A hydrophobic patch on a helix, a β-strand lined with charged side chains and a short polar loop make different demands on a binder. The first calls for nonpolar surface of the right shape, while the others offer hydrogen-bonding groups that cost energy to take out of water. All three meet at this site on a secreted protein from Alphaproteobacteria, and the binder addressing them is a nanobody.

Target sequence: MIELFFVACLLTDPQACTDHSLLFEEQNGLFTCMLQGQNELARWSQTHPTVQVREWKCRYADQDERKA

Starting nanobody: QVQLQESGGGLVAAGGSLRLSCAASGNTSSILETGWYRQAPGKERELVASINIYGTTNYADSVKGRFTISRDNAKNTVYLAMASLKPEDTAVYYCAAIVALDRPLPGSPALNAIYWGQGTQVTVSS

This is the structural model for those sequences.
Amino acid sequence: MIELFFVACLLTDPQACTDHSLLFEEQNGLFTCMLQGQNELARWSQTHPTVQVREWKCRYADQDERKA
Amino acid sequence: QVQLQESGGGLVAAGGSLRLSCAASGNTSSILETGWYRQAPGKERELVASINIYGTTNYADSVKGRFTISRDNAKNTVYLAMASLKPEDTAVYYCAAIVALDRPLPGSPALNAIYWGQGTQVTVSS
Repeated sequence: MIELFFVACLLTDPQACTDHSLLFEEQNGLFTCMLQGQNELARWSQTHPTVQVREWKCRYADQDERKA
Repeated sequence: QVQLQESGGGLVAAGGSLRLSCAASGNTSSILETGWYRQAPGKERELVASINIYGTTNYADSVKGRFTISRDNAKNTVYLAMASLKPEDTAVYYCAAIVALDRPLPGSPALNAIYWGQGTQVTVSS
């Protein structure tokens, strides 16, 4: 399982940020996430015009369930 | 910064074998995944094989059973063992590494980067 993690912040208040994750089943590892993830973030941003993606990364999701 | 240097390419007869090497230097502890891509003239660059820091490997369907990716952490080197080579395997083979960044590079929000080697030619004669 591959996670596309990103932080989106308000355009009007760059200190107001929230964390987001999209999960993918991947056969080709992080390389596919880097390619597909850029397109997914562009699509996500088009439906969220009040925020800007500040940073993002692809990483392997923990296969064990993680609880707070 | 990570620099990648490929070696091991050359001319080989169909059915033959080669082993490519990708030696990494620089901030190698930041590498999350290393892979081999290839590009034949007039074709798109395609993934051949990859290996991550956990040892998980992936292969293109066209090379499964013939190619093996492996890693030697002591040498910071990833290998692609190629067997049963076919003329359609002829291409420039590029090593690529995905690294983690502590902060985005200027002009980009990404906390990953892809670094590419210069490529090594593999030619399989019929």

All structures and binding outcomes here come from computation, with nothing measured at the bench. Residues are numbered sequentially along each chain, not by an antibody scheme.

The target's helical patch is L30, F31, M34 and L35, preceded by the loop Q27–G29. Its strand runs from V53 to C58, with Y60 just beyond. The nanobody's CDR3 spans strand and helix, while CDR1, CDR2 and framework residues meet the helix, loop and Y60. Each variant is compared with the parent, the best design so far, and every mutation is in the nanobody.

## Variant 1: I98→V

I98→V, in CDR3, leaves predicted affinity about the same. Isoleucine rests against the target's L30, F31 and M34, and valine, one carbon smaller, still reaches the same residues. With no gain, the starting design remains the parent.

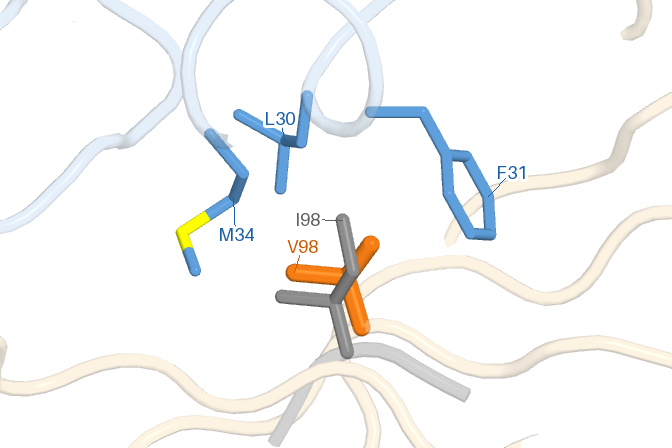
I98→V beside target L30, F31 and M34, with the old side chain in gray, the new one in orange and target residues in blue. These views use one predicted model apiece and draw its polar contacts as dashes; only those that persist from model to model count as bonds in the text.

## Variant 2: L111→K

With L111→K in CDR3, the modelled interface deteriorates sharply. Leucine lies against the target's E55 and K57 while its backbone hydrogen-bonds to that of W56. Lysine could in principle pair with E55, but it also brings positive charge near K57. The variant cannot be placed reliably, so the cause stays uncertain.

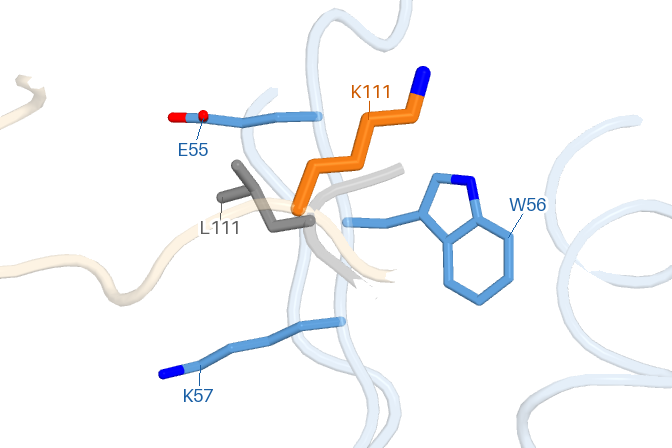
L111→K with target E55, W56 and K57.

## Variant 3: L111→I

The L111→I variant ranks far worse, and its binding position is uncertain too. Isoleucine matches leucine in size and hydrophobicity but branches closer to the backbone. That suggests the fit against the target's E55 and K57 depends on shape.

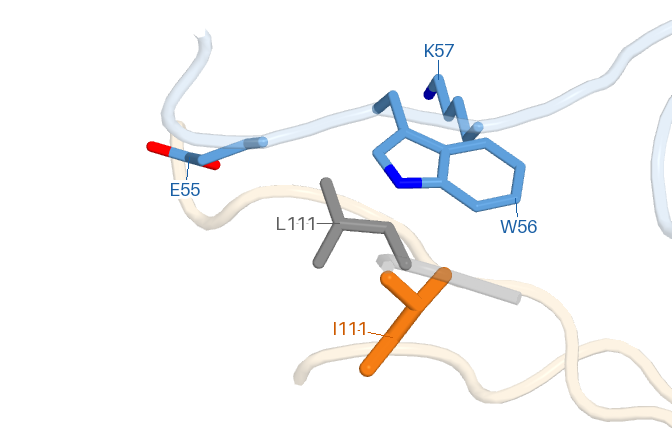
L111→I alongside target E55, W56 and K57.

## Variant 4: S50→Y

S50→Y, in CDR2, is predicted to be tolerated, without benefit. Serine touches the target's F31, whereas tyrosine lies against loop residues N28 and G29. Meanwhile the nanobody's W116 gains contact with F31 and its E33 loses it. The exchanges appear to cancel, and serine stays.

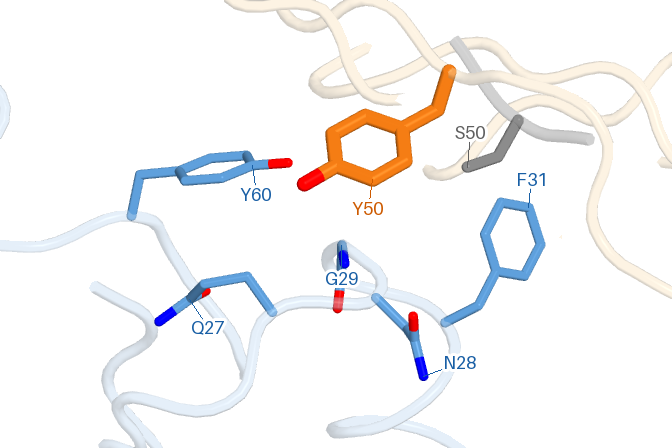
S50→Y among target Q27, N28, G29, F31 and Y60.

## Variant 5: A110→I

Predicted affinity decreases with A110→I. This CDR3 alanine sits against the target's W56, between nanobody residues that hydrogen-bond to the strand backbone. A bulkier side chain may crowd that close approach, though the variant has no dependable geometry to confirm it.

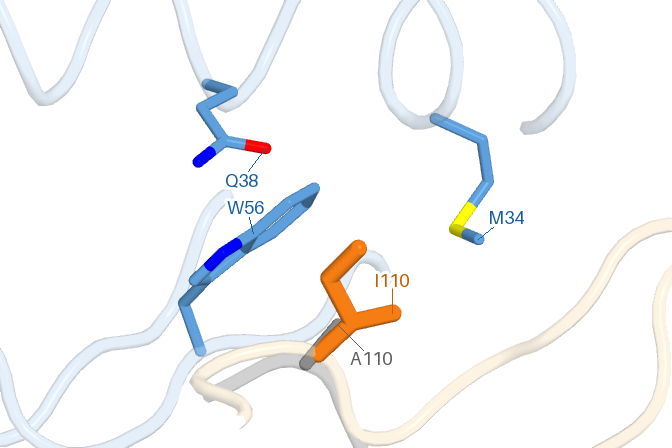
A110→I with target M34, Q38 and W56.

## Variant 6: L111→V

L111→V is expected to give a much weaker binder, and no convincing complex emerges. Valine branches early like isoleucine and is shorter than leucine, so it may cover the target's E55 and K57 poorly. Hydrophobicity alone does not seem to be enough here.

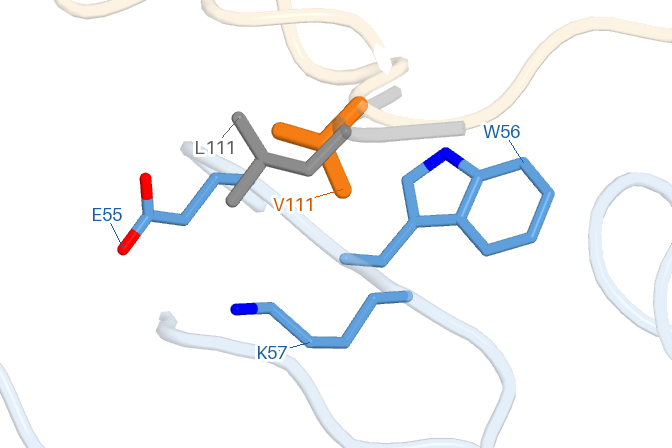
L111→V next to target E55, W56 and K57.

## Variant 7: N58→Q

After N58→Q in CDR2, the design ranks about level with the parent. Asparagine hydrogen-bonds to the backbone of the target's Q27 and touches N28. The longer glutamine bonds to the backbones of E26 and Q27 but leaves N28, a trade that is not carried forward.

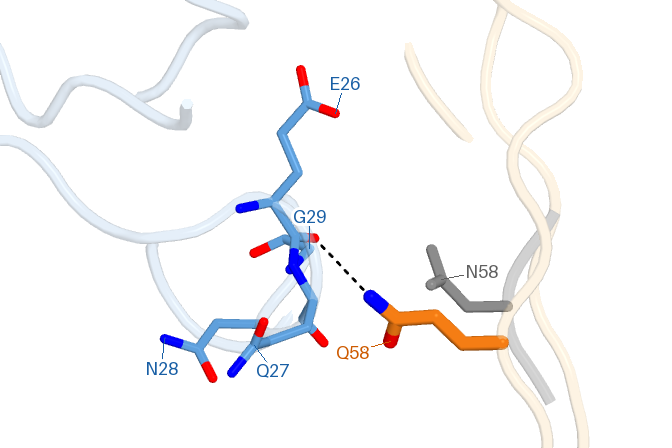
N58→Q near target E26, Q27, N28 and G29.

## Variant 8: E33→F

E33→F, in CDR1, is predicted to be severely damaging. Glutamate nestles against the target's G29, L30 and F31, hydrogen-bonding to the L30 backbone and to Y60. A phenyl ring can make neither bond, a plausible reason why the variant finds no well-defined position.

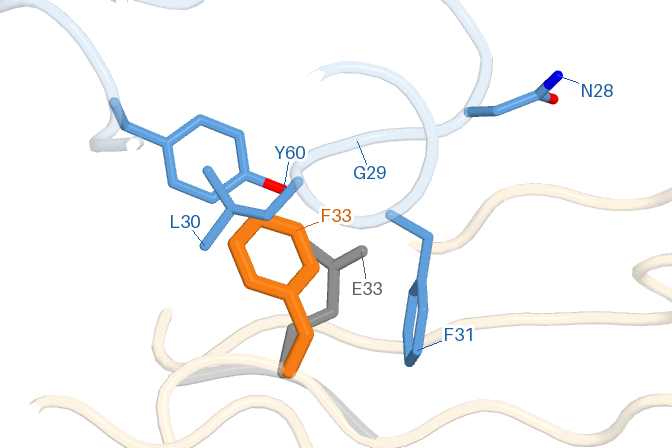
E33→F laid onto the parent's pose, with target N28, G29, L30, F31 and Y60.

## Variant 9: N112→W

Predicted affinity decreases steeply with N112→W in CDR3. Asparagine contacts the target's M34 and K57 and hydrogen-bonds to the C58 backbone, bridging helix and strand. Tryptophan may be too bulky for this junction, although its placement is too uncertain to tell.

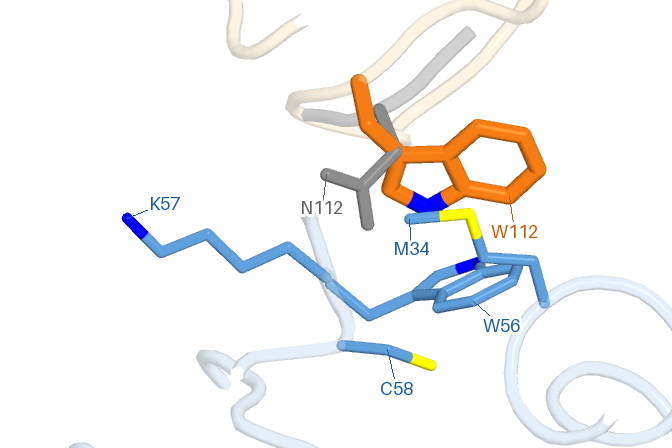
N112→W with target M34, W56, K57 and C58.

## Variant 10: N58→G

N58→G makes little difference to predicted affinity. Without a side chain, the position loses its bond to the target's Q27 backbone and its contact with N28, keeping no lasting hold on the target. Together with the glutamine result, this suggests those loop contacts contribute little. Asparagine stays.

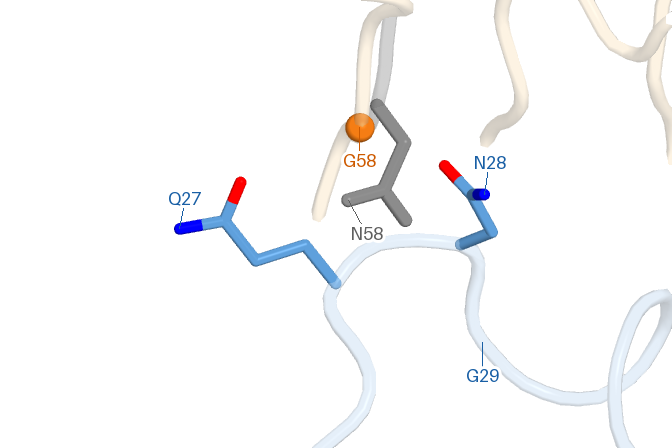
N58→G beside target Q27, N28 and G29.

## Variant 11: N112→D

The modelled interface improves with N112→D. Aspartate is about the size of asparagine and keeps the contact with the target's M34, but forms a salt bridge with K57 in place of the bond to the C58 backbone. Elsewhere, the nanobody's L111 gains contact with target W56, and its L32 slips off target L30. The charge pairing plausibly helps, and this variant becomes the parent.

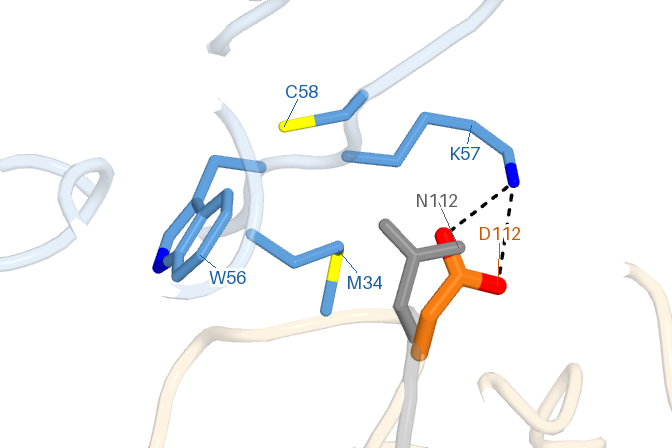
N112→D with target M34, W56, K57 and C58.

## Variant 12: I114→V

I114→V, in CDR3, ranks far worse than the new parent. Isoleucine covers the target's F31, M34 and L35, and the valine variant cannot be positioned with confidence. Removing just one carbon may leave this hydrophobic patch underfilled.

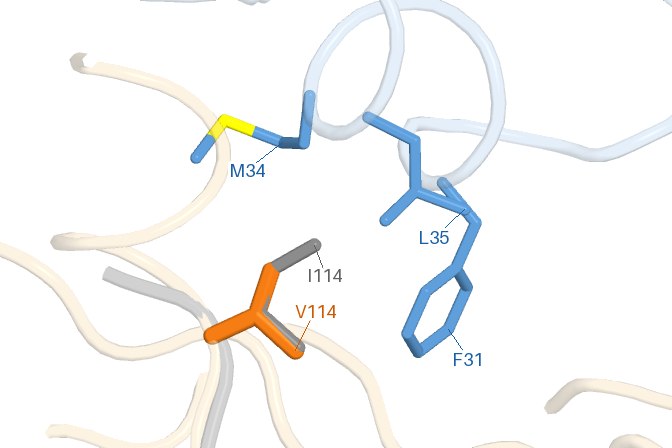
I114→V laid onto the parent's pose, with target F31, M34 and L35.

## Variant 13: P109→I

P109→I, in CDR3, is predicted to be advantageous. Proline touches the target's W56 and shares a backbone hydrogen bond with it. Isoleucine keeps both interactions and extends along the strand to V53 and R54, probably burying more nonpolar surface.

The nanobody's L32 also regains target L30, while L111 loses its side contact with W56 and D112 its salt bridge to K57. That bridge is evidently dispensable here. The new parent carries I109 and D112.

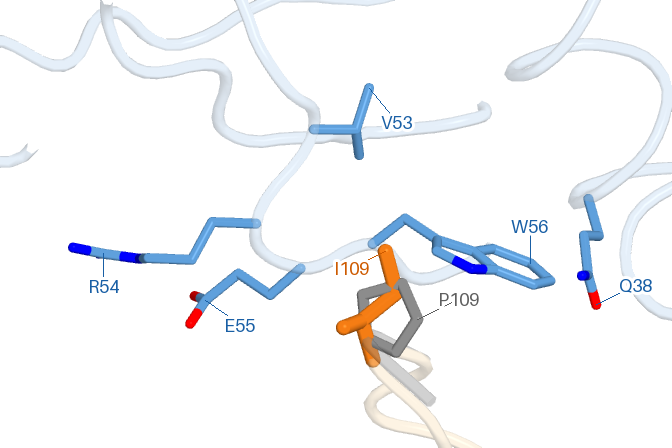
P109→I with target Q38, V53, R54, E55 and W56.

## Variant 14: D112→Q

With D112→Q, predicted affinity increases. In the current parent, aspartate touches the target's M34 and hydrogen-bonds to the C58 backbone. Glutamine preserves both interactions and also lies against K57 and C58. A slim polar side chain seems to suit this junction, with reach now more useful than charge. Q112 joins I109 in the parent.

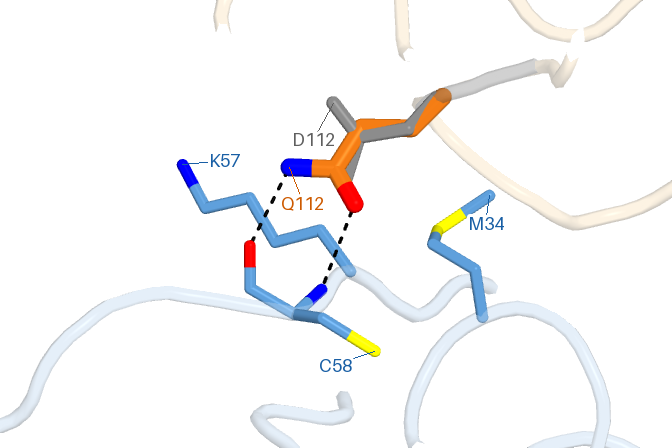
D112→Q among target M34, K57 and C58.

## Variant 15: N52→E

N52→E, in CDR2, leaves the ranking essentially unchanged. Asparagine both touches and hydrogen-bonds to the target's Y60, while glutamate only touches it. That bond appears to matter little on its own, and the parent keeps asparagine.

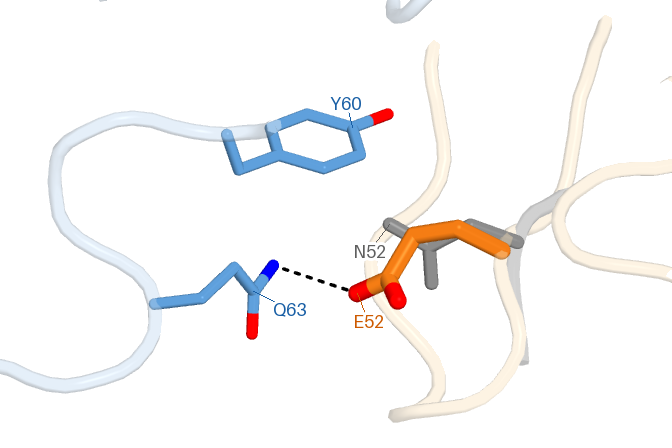
N52→E near target Y60 and Q63.

## Variant 16: L111→R

The L111→R variant is expected to be a far weaker binder. Arginine makes no persistent target contact, giving up leucine's fit against E55 and K57 and the backbone bond to W56. The nanobody's I109 shifts from target V53 and R54 to F5, E55 and K57, losing its own W56 backbone bond. Since charged and nonpolar replacements all fare badly, leucine's particular shape probably helps keep CDR3 aligned with the strand.

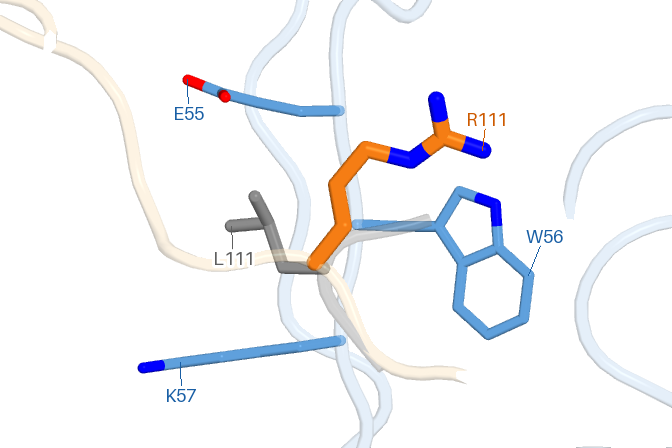
L111→R with target E55, W56 and K57.

## Variant 17: I98→F

The modelled interface deteriorates badly with I98→F. Phenylalanine touches the same target L30, F31 and M34 as isoleucine, but its neighbors suffer. The nanobody's E33 loses target G29 and the bond to the L30 backbone, and its S50 loses F31. The larger ring seems to push the surrounding surfaces apart.

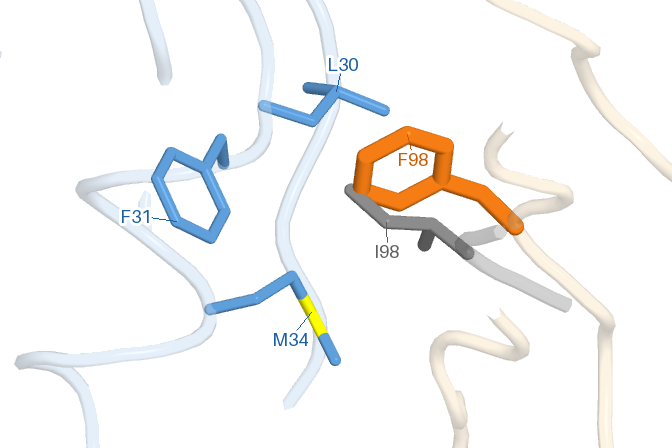
I98→F against target L30, F31 and M34.

## Variant 18: I98→V

On the parent carrying I109 and Q112, I98→V ranks worse. Valine still reaches the target's L30, F31 and M34, so the contacts do not explain the drop. The same mutation is neutral in the starting design, a reminder that tolerance can depend on the rest of the binder.

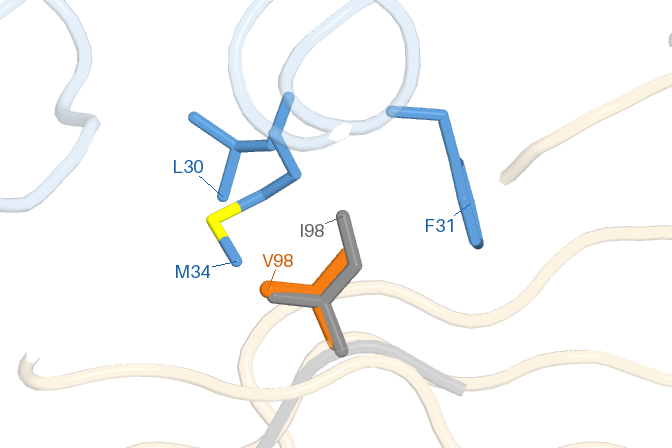
I98→V in the later parent, with target L30, F31 and M34.

## Variant 19: E33→M

E33→M greatly decreases predicted affinity. Methionine stays against the target's L30 and F31 but loses G29 and the hydrogen bonds to the L30 backbone and Y60. The nanobody's N52 also stops bonding to Y60. As with phenylalanine, nonpolar bulk appears unable to replace a carboxylate, which is well suited to accepting bonds from backbone NH groups at the start of a helix.

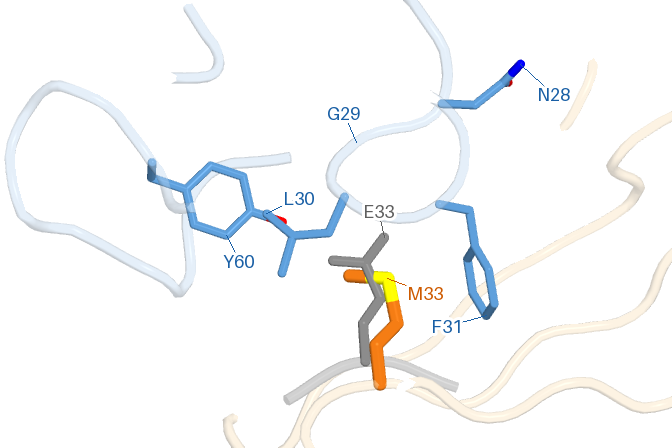
E33→M with target N28, G29, L30, F31 and Y60.

## The resulting design

The best design is variant 14, which differs from the start by P109→I and N112→Q, the latter reached by way of aspartate. It ranks far better than the starting nanobody, and its interface is predicted with confidence.

Final nanobody: QVQLQESGGGLVAAGGSLRLSCAASGNTSSILETGWYRQAPGKERELVASINIYGTTNYADSVKGRFTISRDNAKNTVYLAMASLKPEDTAVYYCAAIVALDRPLPGSIALQAIYWGQGTQVTVSS

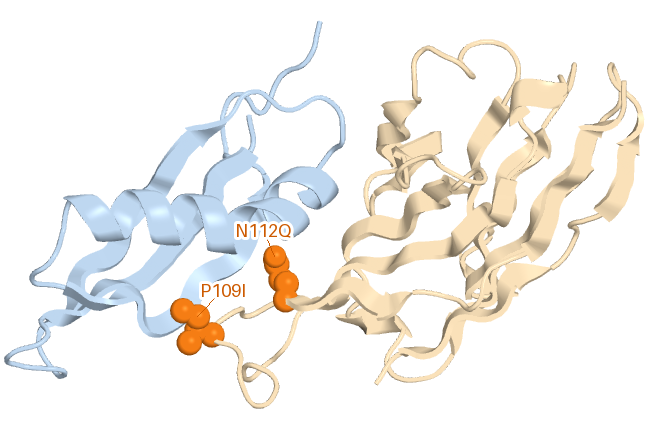
The whole final complex, with the target in pale blue, the nanobody in pale orange and the side chains that differ from the start as orange spheres.

## What this target wants

Along the target's strand, the predictions favor a CDR3 that pairs its backbone with W56 through positions 109 and 111. Isoleucine at 109 extends the contact to target V53 and R54, small alanine is preferred to isoleucine at 110, and leucine at 111 outperforms every replacement tried. At 112 they favor a slim polar residue, with glutamine linking target M34, K57 and C58.

Over the target's helix, they favor closely fitted aliphatic side chains, namely the nanobody's I98 and I114, with its E33 hydrogen-bonding to the target's L30 backbone and Y60. CDR2 positions 50, 52 and 58 accept the changes tried but gain nothing from them.

The changes to avoid, on these predictions, are positive charge or β-branching at 111, large aromatics at 98 or 112, shortening either helix-facing isoleucine, and replacing E33 with a nonpolar residue.